# Designing a minibinder against MutT

The target is the DNA mismatch repair protein MutT from Bacillales.

Target sequence: MIKYNLCLIRRGTKILLLNREFPTWLGCWNGVGGKLEENEQPRDSVIREVYEETQINSPDLQFKGLITWSTPEGSDFGGMYLYLADIPEDYHYQTPLKTDEGILDWKEIDWILHPENRGMASNIPTCLEKVLYDEQCFNHHSIFADGQMVEQISTVIDSEIESDKNLRKEYLRTYSRRHTLT

Starting binder, 67 residues: GKLKIYVEVFLVLKDGKYYLYILIRDENGNKVDFLFEITKEEFEELKELFDKYFPYSGYYYHYYVVR

A model of the two together, with the target as the first chain:
Amino acid sequence: MIKYNLCLIRRGTKILLLNREFPTWLGCWNGVGGKLEENEQPRDSVIREVYEETQINSPDLQFKGLITWSTPEGSDFGGMYLYLADIPEDYHYQTPLKTDEGILDWKEIDWILHPENRGMASNIPTCLEKVLYDEQCFNHHSIFADGQMVEQISTVIDSEIESDKNLRKEYLRTYSRRHTLT
Amino acid sequence: GKLKIYVEVFLVLKDGKYYLYILIRDENGNKVDFLFEITKEEFEELKELFDKYFPYSGYYYHYYVVR
């Protein structure tokens, strides 16, 4: 069951990230986003959350797939709808900005991907290059054991999973069974 | 047992003004914070030092309180 969304907002060579004041991902920079409201479509939810958290209207929004996670046994399955928003390079949005949600800041893509970086939520460096530079949609799946990511696999998925509730339901059912059996 | 305390230091803009922001929080979500107004000149000087000495840390510290 996918109940969250995540949006990576790109301006030139930078991504707008949020350091939130509450768990989860304490002390880490993460994408903008949140929980879907009841009966809310994924795209509408991310537009709403981006506006609520940043006051940016997302004019160029692309669905990029899913981020999902589970234990090695396939339990505690969860996930997020993954989006990329492009805004013009000359868009005026000065950071680091203190908001009620936390601190928003433009971070260089090279900074985000740097192997010594200890300030990023673990899901973002693993998916970022495919989000930015591959036209396809992926499910970026992480397996966690004892609070540690022990495996990460990115698999191409049908972009229609965004809007087709039946296709999405079937994909998640098939994917969950495959990981439990393997 | 041990309680992890996170001390994070940021340079932030709020309502068109410049601040040194100190955020202290624990792993349970409790927090205390301090917002000290500074000049634009001070902000830029501190940013240069932070970028030099903490390029990959996100301006944060990790501190244990044993109880």

All structures and binding changes described here are computer predictions, not measurements.

## Round 1: p.Glu8Leu/p.Phe10Val

In the binder's first strand, Glu8 grazes target Asn19 and Gly27, while Phe10 packs against target Asn19, Trp29 and Ile103. Predicted affinity falls, so the starting design remains the parent. Leu8 only brushes target Gly27 and Ile103, and Val10 keeps Ile103 alone. Valine is probably too small to cover the ring's patch, though either substitution could contribute.

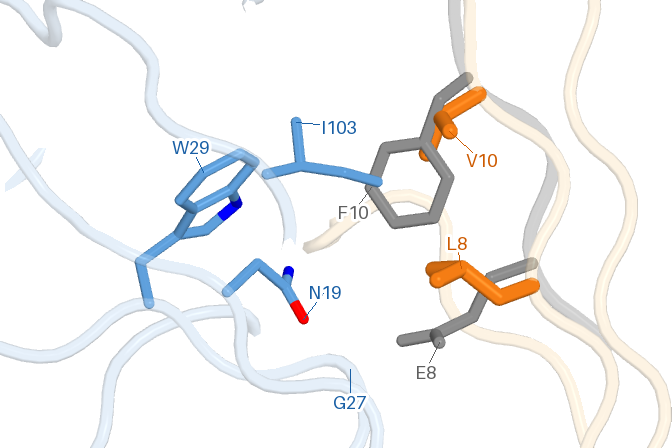
p.Glu8Leu/p.Phe10Val near target Asn19, Gly27, Trp29 and Ile103, with old side chains gray, new ones orange and target residues blue. Only one of the repeated predictions is pictured each time, with dashes for its possible hydrogen bonds; only those that persist from model to model count as bonds in the text.

## Round 2: p.Phe10Asn/p.Leu13Glu

Binder Phe10 changes along with Leu13, which rests on target Gln94 and Thr95 and forms backbone hydrogen bonds with Pro96 and Lys98. Computed binding goes down sharply, and the parent stays. No reliable bound arrangement emerges. Making two hydrophobic contact residues polar may remove too much of the strand's packing.

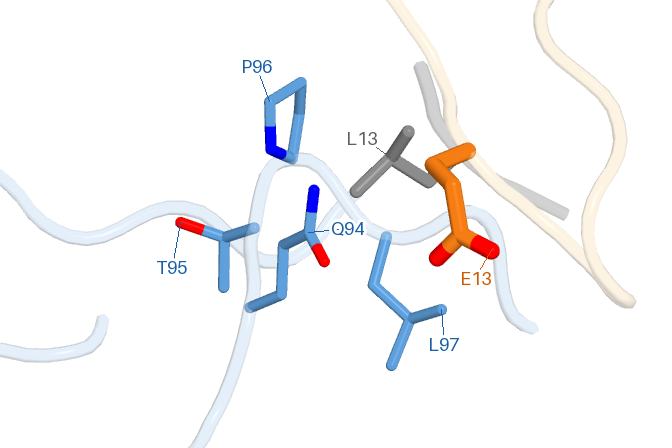
p.Leu13Glu beside target Gln94, Thr95, Pro96 and Leu97.

## Round 3: p.Phe10Ile/p.Gly29Met

Binder Phe10, on its patch around target Trp29, is replaced together with third-strand Gly29, which skims target Pro23. The pair is predicted to be very damaging and is dropped. The binder cannot be placed with confidence. Isoleucine may be a poor stand-in for a flat ring, and methionine may crowd a site that had no side chain.

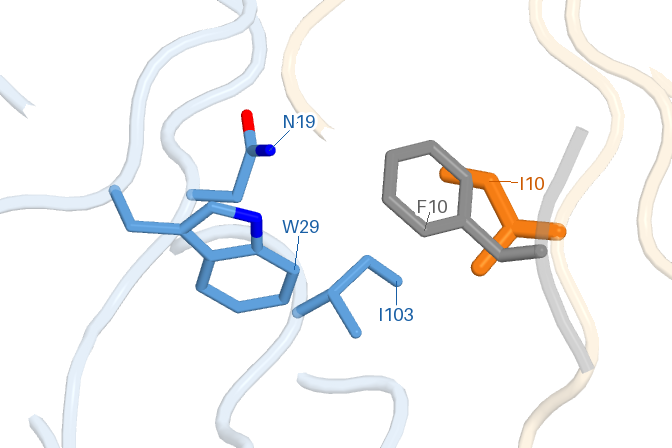
p.Phe10Ile with target Asn19, Trp29 and Ile103.

## Round 4: p.Glu8Pro/p.Arg25Ile

Binder Glu8 has only glancing contacts. Arg25, in the second strand, hydrogen-bonds to target Asn19 and the backbone of Arg20 and Glu21, and packs against Glu21 and Leu26. These substitutions are predicted to be tolerated, with no gain to displace the parent. Pro8 makes no lasting contact, Ile25 keeps only target Leu26, and binder Leu23 now leans on target Glu21. The arginine's hydrogen bonds appear dispensable here.

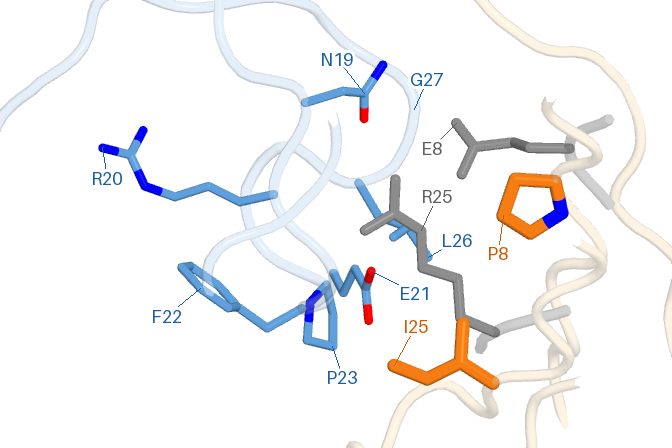
p.Glu8Pro/p.Arg25Ile among target Asn19, Arg20, Glu21, Leu26 and Gly27.

## Round 5: p.Arg25Tyr/p.Tyr56Met

Binder Arg25, with its hydrogen bonds around target Glu21, changes alongside the loop residue Tyr56. This tyrosine lies against target Trp111, His114 and Glu116, hydrogen-bonds to His114 and makes a backbone bond with Arg118. Predicted affinity falls, leaving the parent in place.

Tyr25 retains only target Leu26. Met56 still touches target Trp111 and His114 but loses Glu116 and both hydrogen bonds. Since Ile25 gave up the same contacts as Tyr25 without evident cost, the loss of Tyr56 is the likelier cause.

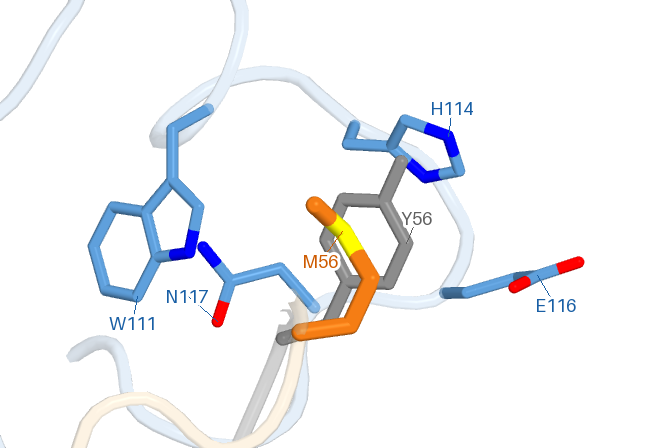
p.Tyr56Met beside target Trp111, His114, Glu116 and Asn117.

## Round 6: p.Glu8Phe/p.Ser57Gln

Binder Glu8 sits at the fringe of target Asn19 and Gly27, and loop residue Ser57 has no stable target contact. Computed binding goes up, and this design becomes the parent.

Phe8 packs against target Leu26 and Gly27, while Gln57 lightly touches Trp111 and Gly119. Elsewhere, binder Leu23 meets target Glu21, binder Phe43 meets target Pro96, and binder Arg25 loses its bond to the target Arg20 backbone. A ring covering a leucine and a glycine is a plausible source of the gain, but its effect is not separated from that of Gln57.

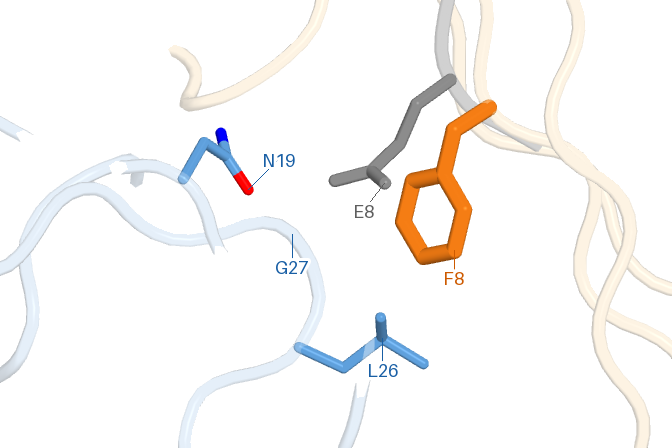
p.Glu8Phe with target Asn19, Leu26 and Gly27.

## Round 7: p.Leu13Ile/p.Leu23Arg

Binder Leu13 contacts the target stretch from Gln94 to Lys98, and second-strand Leu23 lies against target Glu21. The combination is predicted to be advantageous, and both substitutions are carried forward.

Ile13 loses target Thr95 but keeps Gln94 and the backbone bonds. Arg23 forms a salt bridge with target Glu21 and hydrogen-bonds to Asn19 and the backbone of Asn19 and Arg20. Binder Arg25 also gains a salt bridge to that glutamate, while binder Lys31 loses its own and binder Tyr21 stops packing there. Arginine suits this acidic, polar site, and isoleucine suits a strand, so either may help.

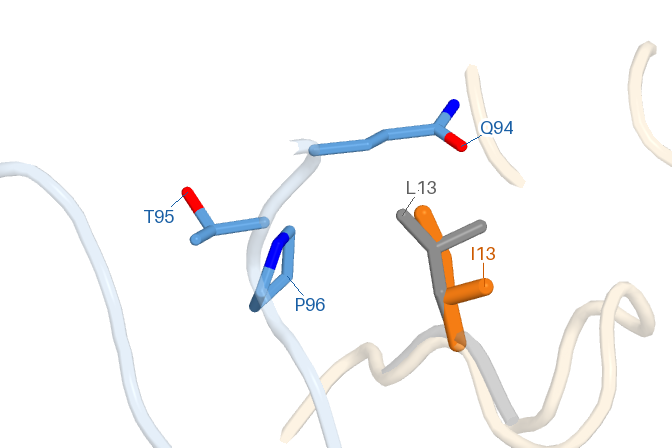
p.Leu13Ile next to target Gln94, Thr95 and Pro96.

## Round 8: p.Leu11Ala/p.Asp33Phe

Binder Leu11 just reaches target Pro96, and third-strand Asp33 sits near the like charge of target Glu21. Predicted affinity falls, and neither substitution is kept.

Ala11 still grazes the proline, while Phe33 finds no steady partner. Packing increases around target Pro96 and Leu97, but binder Arg23 loses its bonds to the target backbone and Arg25 its salt bridge. Any relief of charge repulsion seems outweighed, perhaps because the binder shifts.

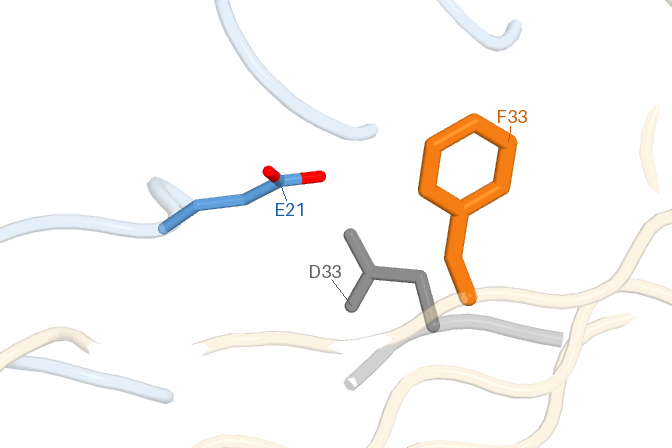
p.Asp33Phe near target Glu21.

## Round 9: p.Phe10Trp/p.Lys14Arg

Binder Phe10 spans target Asn19, Trp29 and Ile103, and Lys14, further along the strand, lies against target Lys98. Computed binding goes down, so the parent is retained.

Arg14 keeps the lysine's contact, but Trp10 misses target Trp29. Binder Phe8 loses target Gly27 and binder Arg23 loses its bonds to target Asn19, although binder Tyr18 gains a hydrogen bond to target Gln94. The larger ring may fit poorly and displace its neighbors.

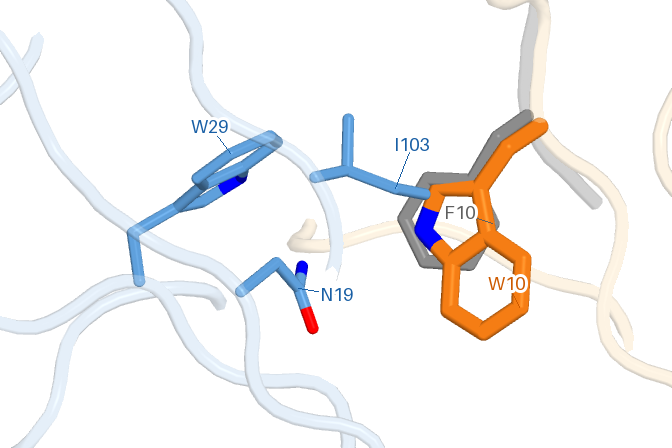
p.Phe10Trp with target Asn19, Trp29 and Ile103.

## Round 10: p.Lys14Asp/p.Tyr21Arg

Binder Lys14 and second-strand Tyr21 both touch target Lys98, and the tyrosine also packs against target Ile103 and hydrogen-bonds to Glu21. Predicted affinity falls steeply, and the parent stands. No convincing complex forms. The new charges look complementary to target Lys98 and Glu21, but they probably cannot replace the packing of the tyrosine ring.

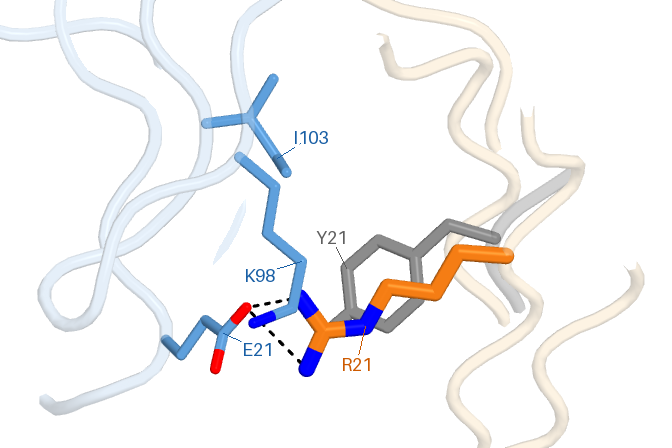
p.Tyr21Arg among target Glu21, Lys98 and Ile103.

## Round 11: p.Val12Tyr/p.Leu23Arg's successor p.Arg23Glu

Binder Val12 rests on target Lys98 and Ile103, while Arg23 bonds with target Asn19, Arg20 and Glu21. The pair is predicted to be severely damaging and is discarded.

Tyr12 keeps the valine's partners and adds target Pro96, and binder Tyr60 reaches target Gly27. However, binder Tyr21 loses its hold on target Glu21, Lys98 and Ile103, suggesting that the new ring crowds it out. Glu23 trades the arginine's bonds for a like charge near target Glu21, whose share of the loss is unclear.

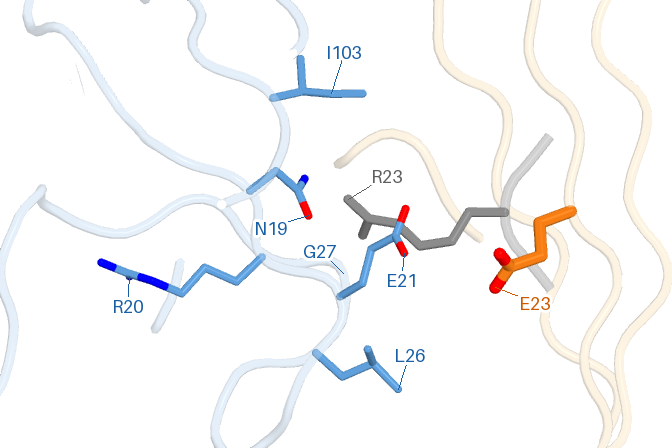
p.Arg23Glu near target Asn19, Arg20 and Glu21.

## Round 12: p.Phe10Ile/p.Val12Phe

Binder Phe10 and Val12 share target Ile103, with the former also reaching Asn19 and Trp29 and the latter Lys98. Computed binding goes down a long way, and the parent is unchanged. The model gives no dependable placement. Moving the ring two residues along the strand may leave a gap at one site and a clash at the other.

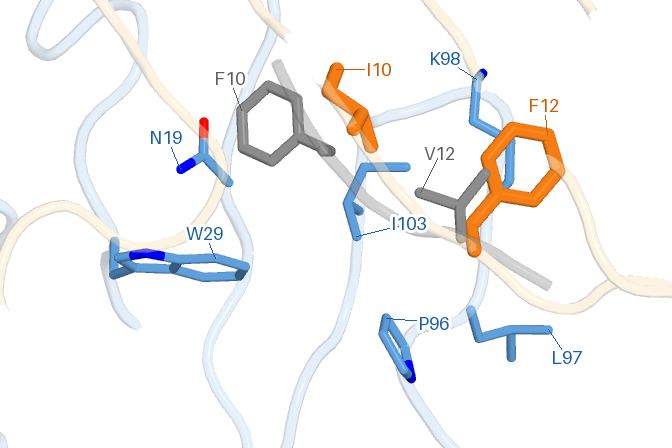
p.Phe10Ile/p.Val12Phe with target Asn19, Trp29, Lys98 and Ile103.

## Round 13: p.Phe10Asp/p.Val12Phe

The same two binder residues flanking target Ile103 are replaced, this time with an acid at position 10. Predicted affinity falls heavily, and the design is set aside. Again the bound arrangement is uncertain. A carboxylate would be costly to bury against target Trp29 and Ile103, on top of any crowding from Phe12.

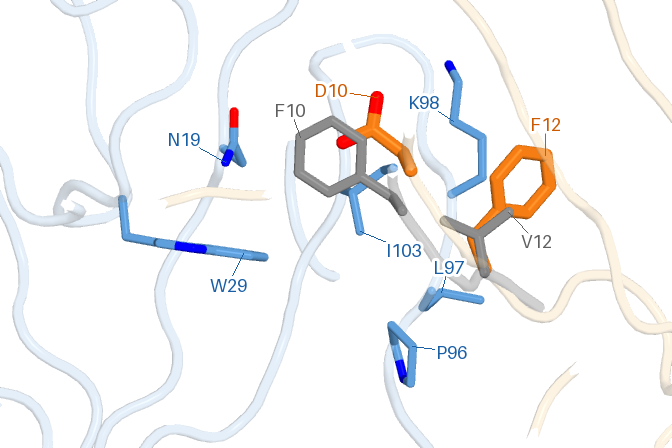
p.Phe10Asp/p.Val12Phe with target Asn19, Trp29, Lys98 and Ile103.

## Round 14: p.Phe10Ile/p.Asp33Glu

Binder Phe10, with its three packing partners, changes together with Asp33, the acid near target Glu21. This is predicted to be highly damaging, so the parent stays.

Ile10 touches target Trp29 and Ile103 but not Asn19, and Glu33 preserves the like-charge pairing. Binder Tyr6 gains target Leu26, while binder Phe8 loses target Gly27 and binder Arg23 loses its bonds to the target backbone. Because the change at 33 is conservative, position 10 is the stronger suspect: hydrophobicity without the ring's shape seems insufficient.

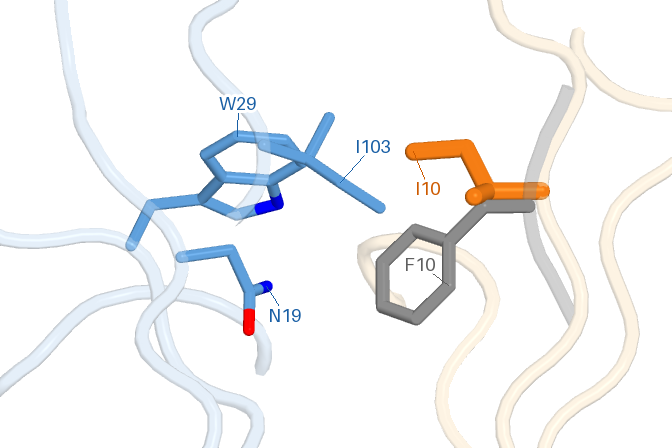
p.Phe10Ile beside target Asn19, Trp29 and Ile103.

## Round 15: p.Leu11Lys/p.Arg23Glu

Binder Leu11 brushes target Pro96, and Arg23 holds its salt bridge to target Glu21 and the neighboring hydrogen bonds. Computed binding goes down drastically, and the pair is rejected. With no trustworthy complex, contacts cannot explain the result. Lysine might disturb the binder's own packing, while glutamate could be repelled by the target's acid.

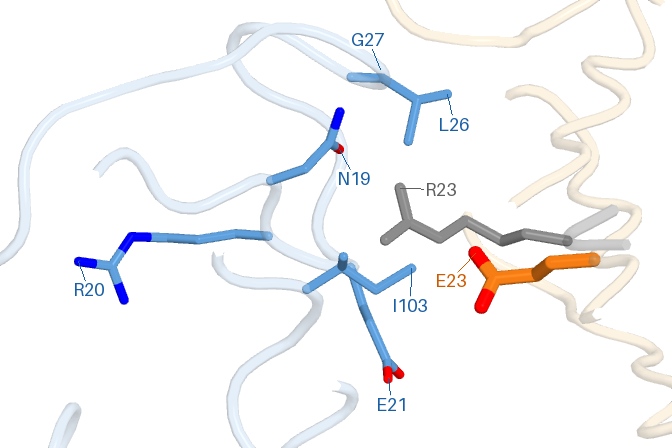
p.Arg23Glu with target Asn19, Arg20 and Glu21.

## Round 16: p.Phe8Leu/p.Arg23Glu

Binder Phe8 covers target Leu26 and Gly27, and Arg23 engages target Asn19, Arg20 and Glu21. Predicted affinity holds about level, and the parent is kept.

Leu8 retains target Leu26, which binder Tyr6 now also touches. Glu23 sits near target Glu21, and binder Tyr21 and Arg25 lose their hydrogen bond and salt bridge, respectively, to that residue. Binder Lys31 regains its salt bridge there, which may compensate. Glu23 can evidently be accommodated, suggesting that the large losses in rounds 11 and 15 depend on Tyr12 and Lys11.

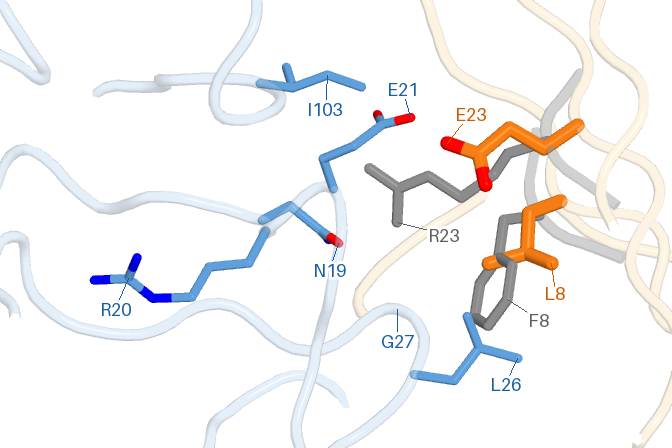
p.Phe8Leu/p.Arg23Glu near target Asn19, Glu21, Leu26 and Gly27.

## Final design

The best design is the one from round 7, carrying p.Glu8Phe/p.Leu13Ile/p.Leu23Arg/p.Ser57Gln. Its predicted affinity is far above that of the start, and its interface is modelled with confidence.

Final sequence: GKLKIYVFVFLVIKDGKYYLYIRIRDENGNKVDFLFEITKEEFEELKELFDKYFPYQGYYYHYYVVR

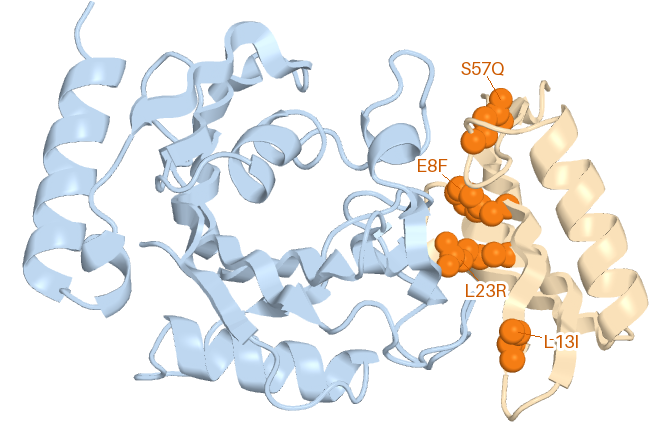
The whole final complex, with the target pale blue, the binder pale orange and side chains that differ from the start as orange spheres.

## What the predictions favor against MutT

Substitutions were always made in pairs, so preferences at single positions are inferences. The strongest is for binder Phe10 against target Asn19, Trp29 and Ile103. Every design replacing it has lower predicted affinity, whether the new residue is aliphatic, polar, acidic or larger. Beside it, the predictions favor a compact Val12 and an aromatic Tyr21, which share target Lys98 and Ile103.

Binder position 13 suits leucine or isoleucine, with its backbone bonded to target Pro96 and Lys98. Position 8 suits a hydrophobic residue on target Leu26, with phenylalanine also reaching Gly27. In the binder's loop, Tyr56 appears worth keeping for its packing and hydrogen bonds around target Trp111, His114 and Arg118.

Near target Glu21, the best design has Arg23 and Arg25, but each can be lost in some settings without a clear predicted cost. The changes to avoid are replacing Phe10, putting a large ring at 12, and introducing charges at 11, 13 or 21.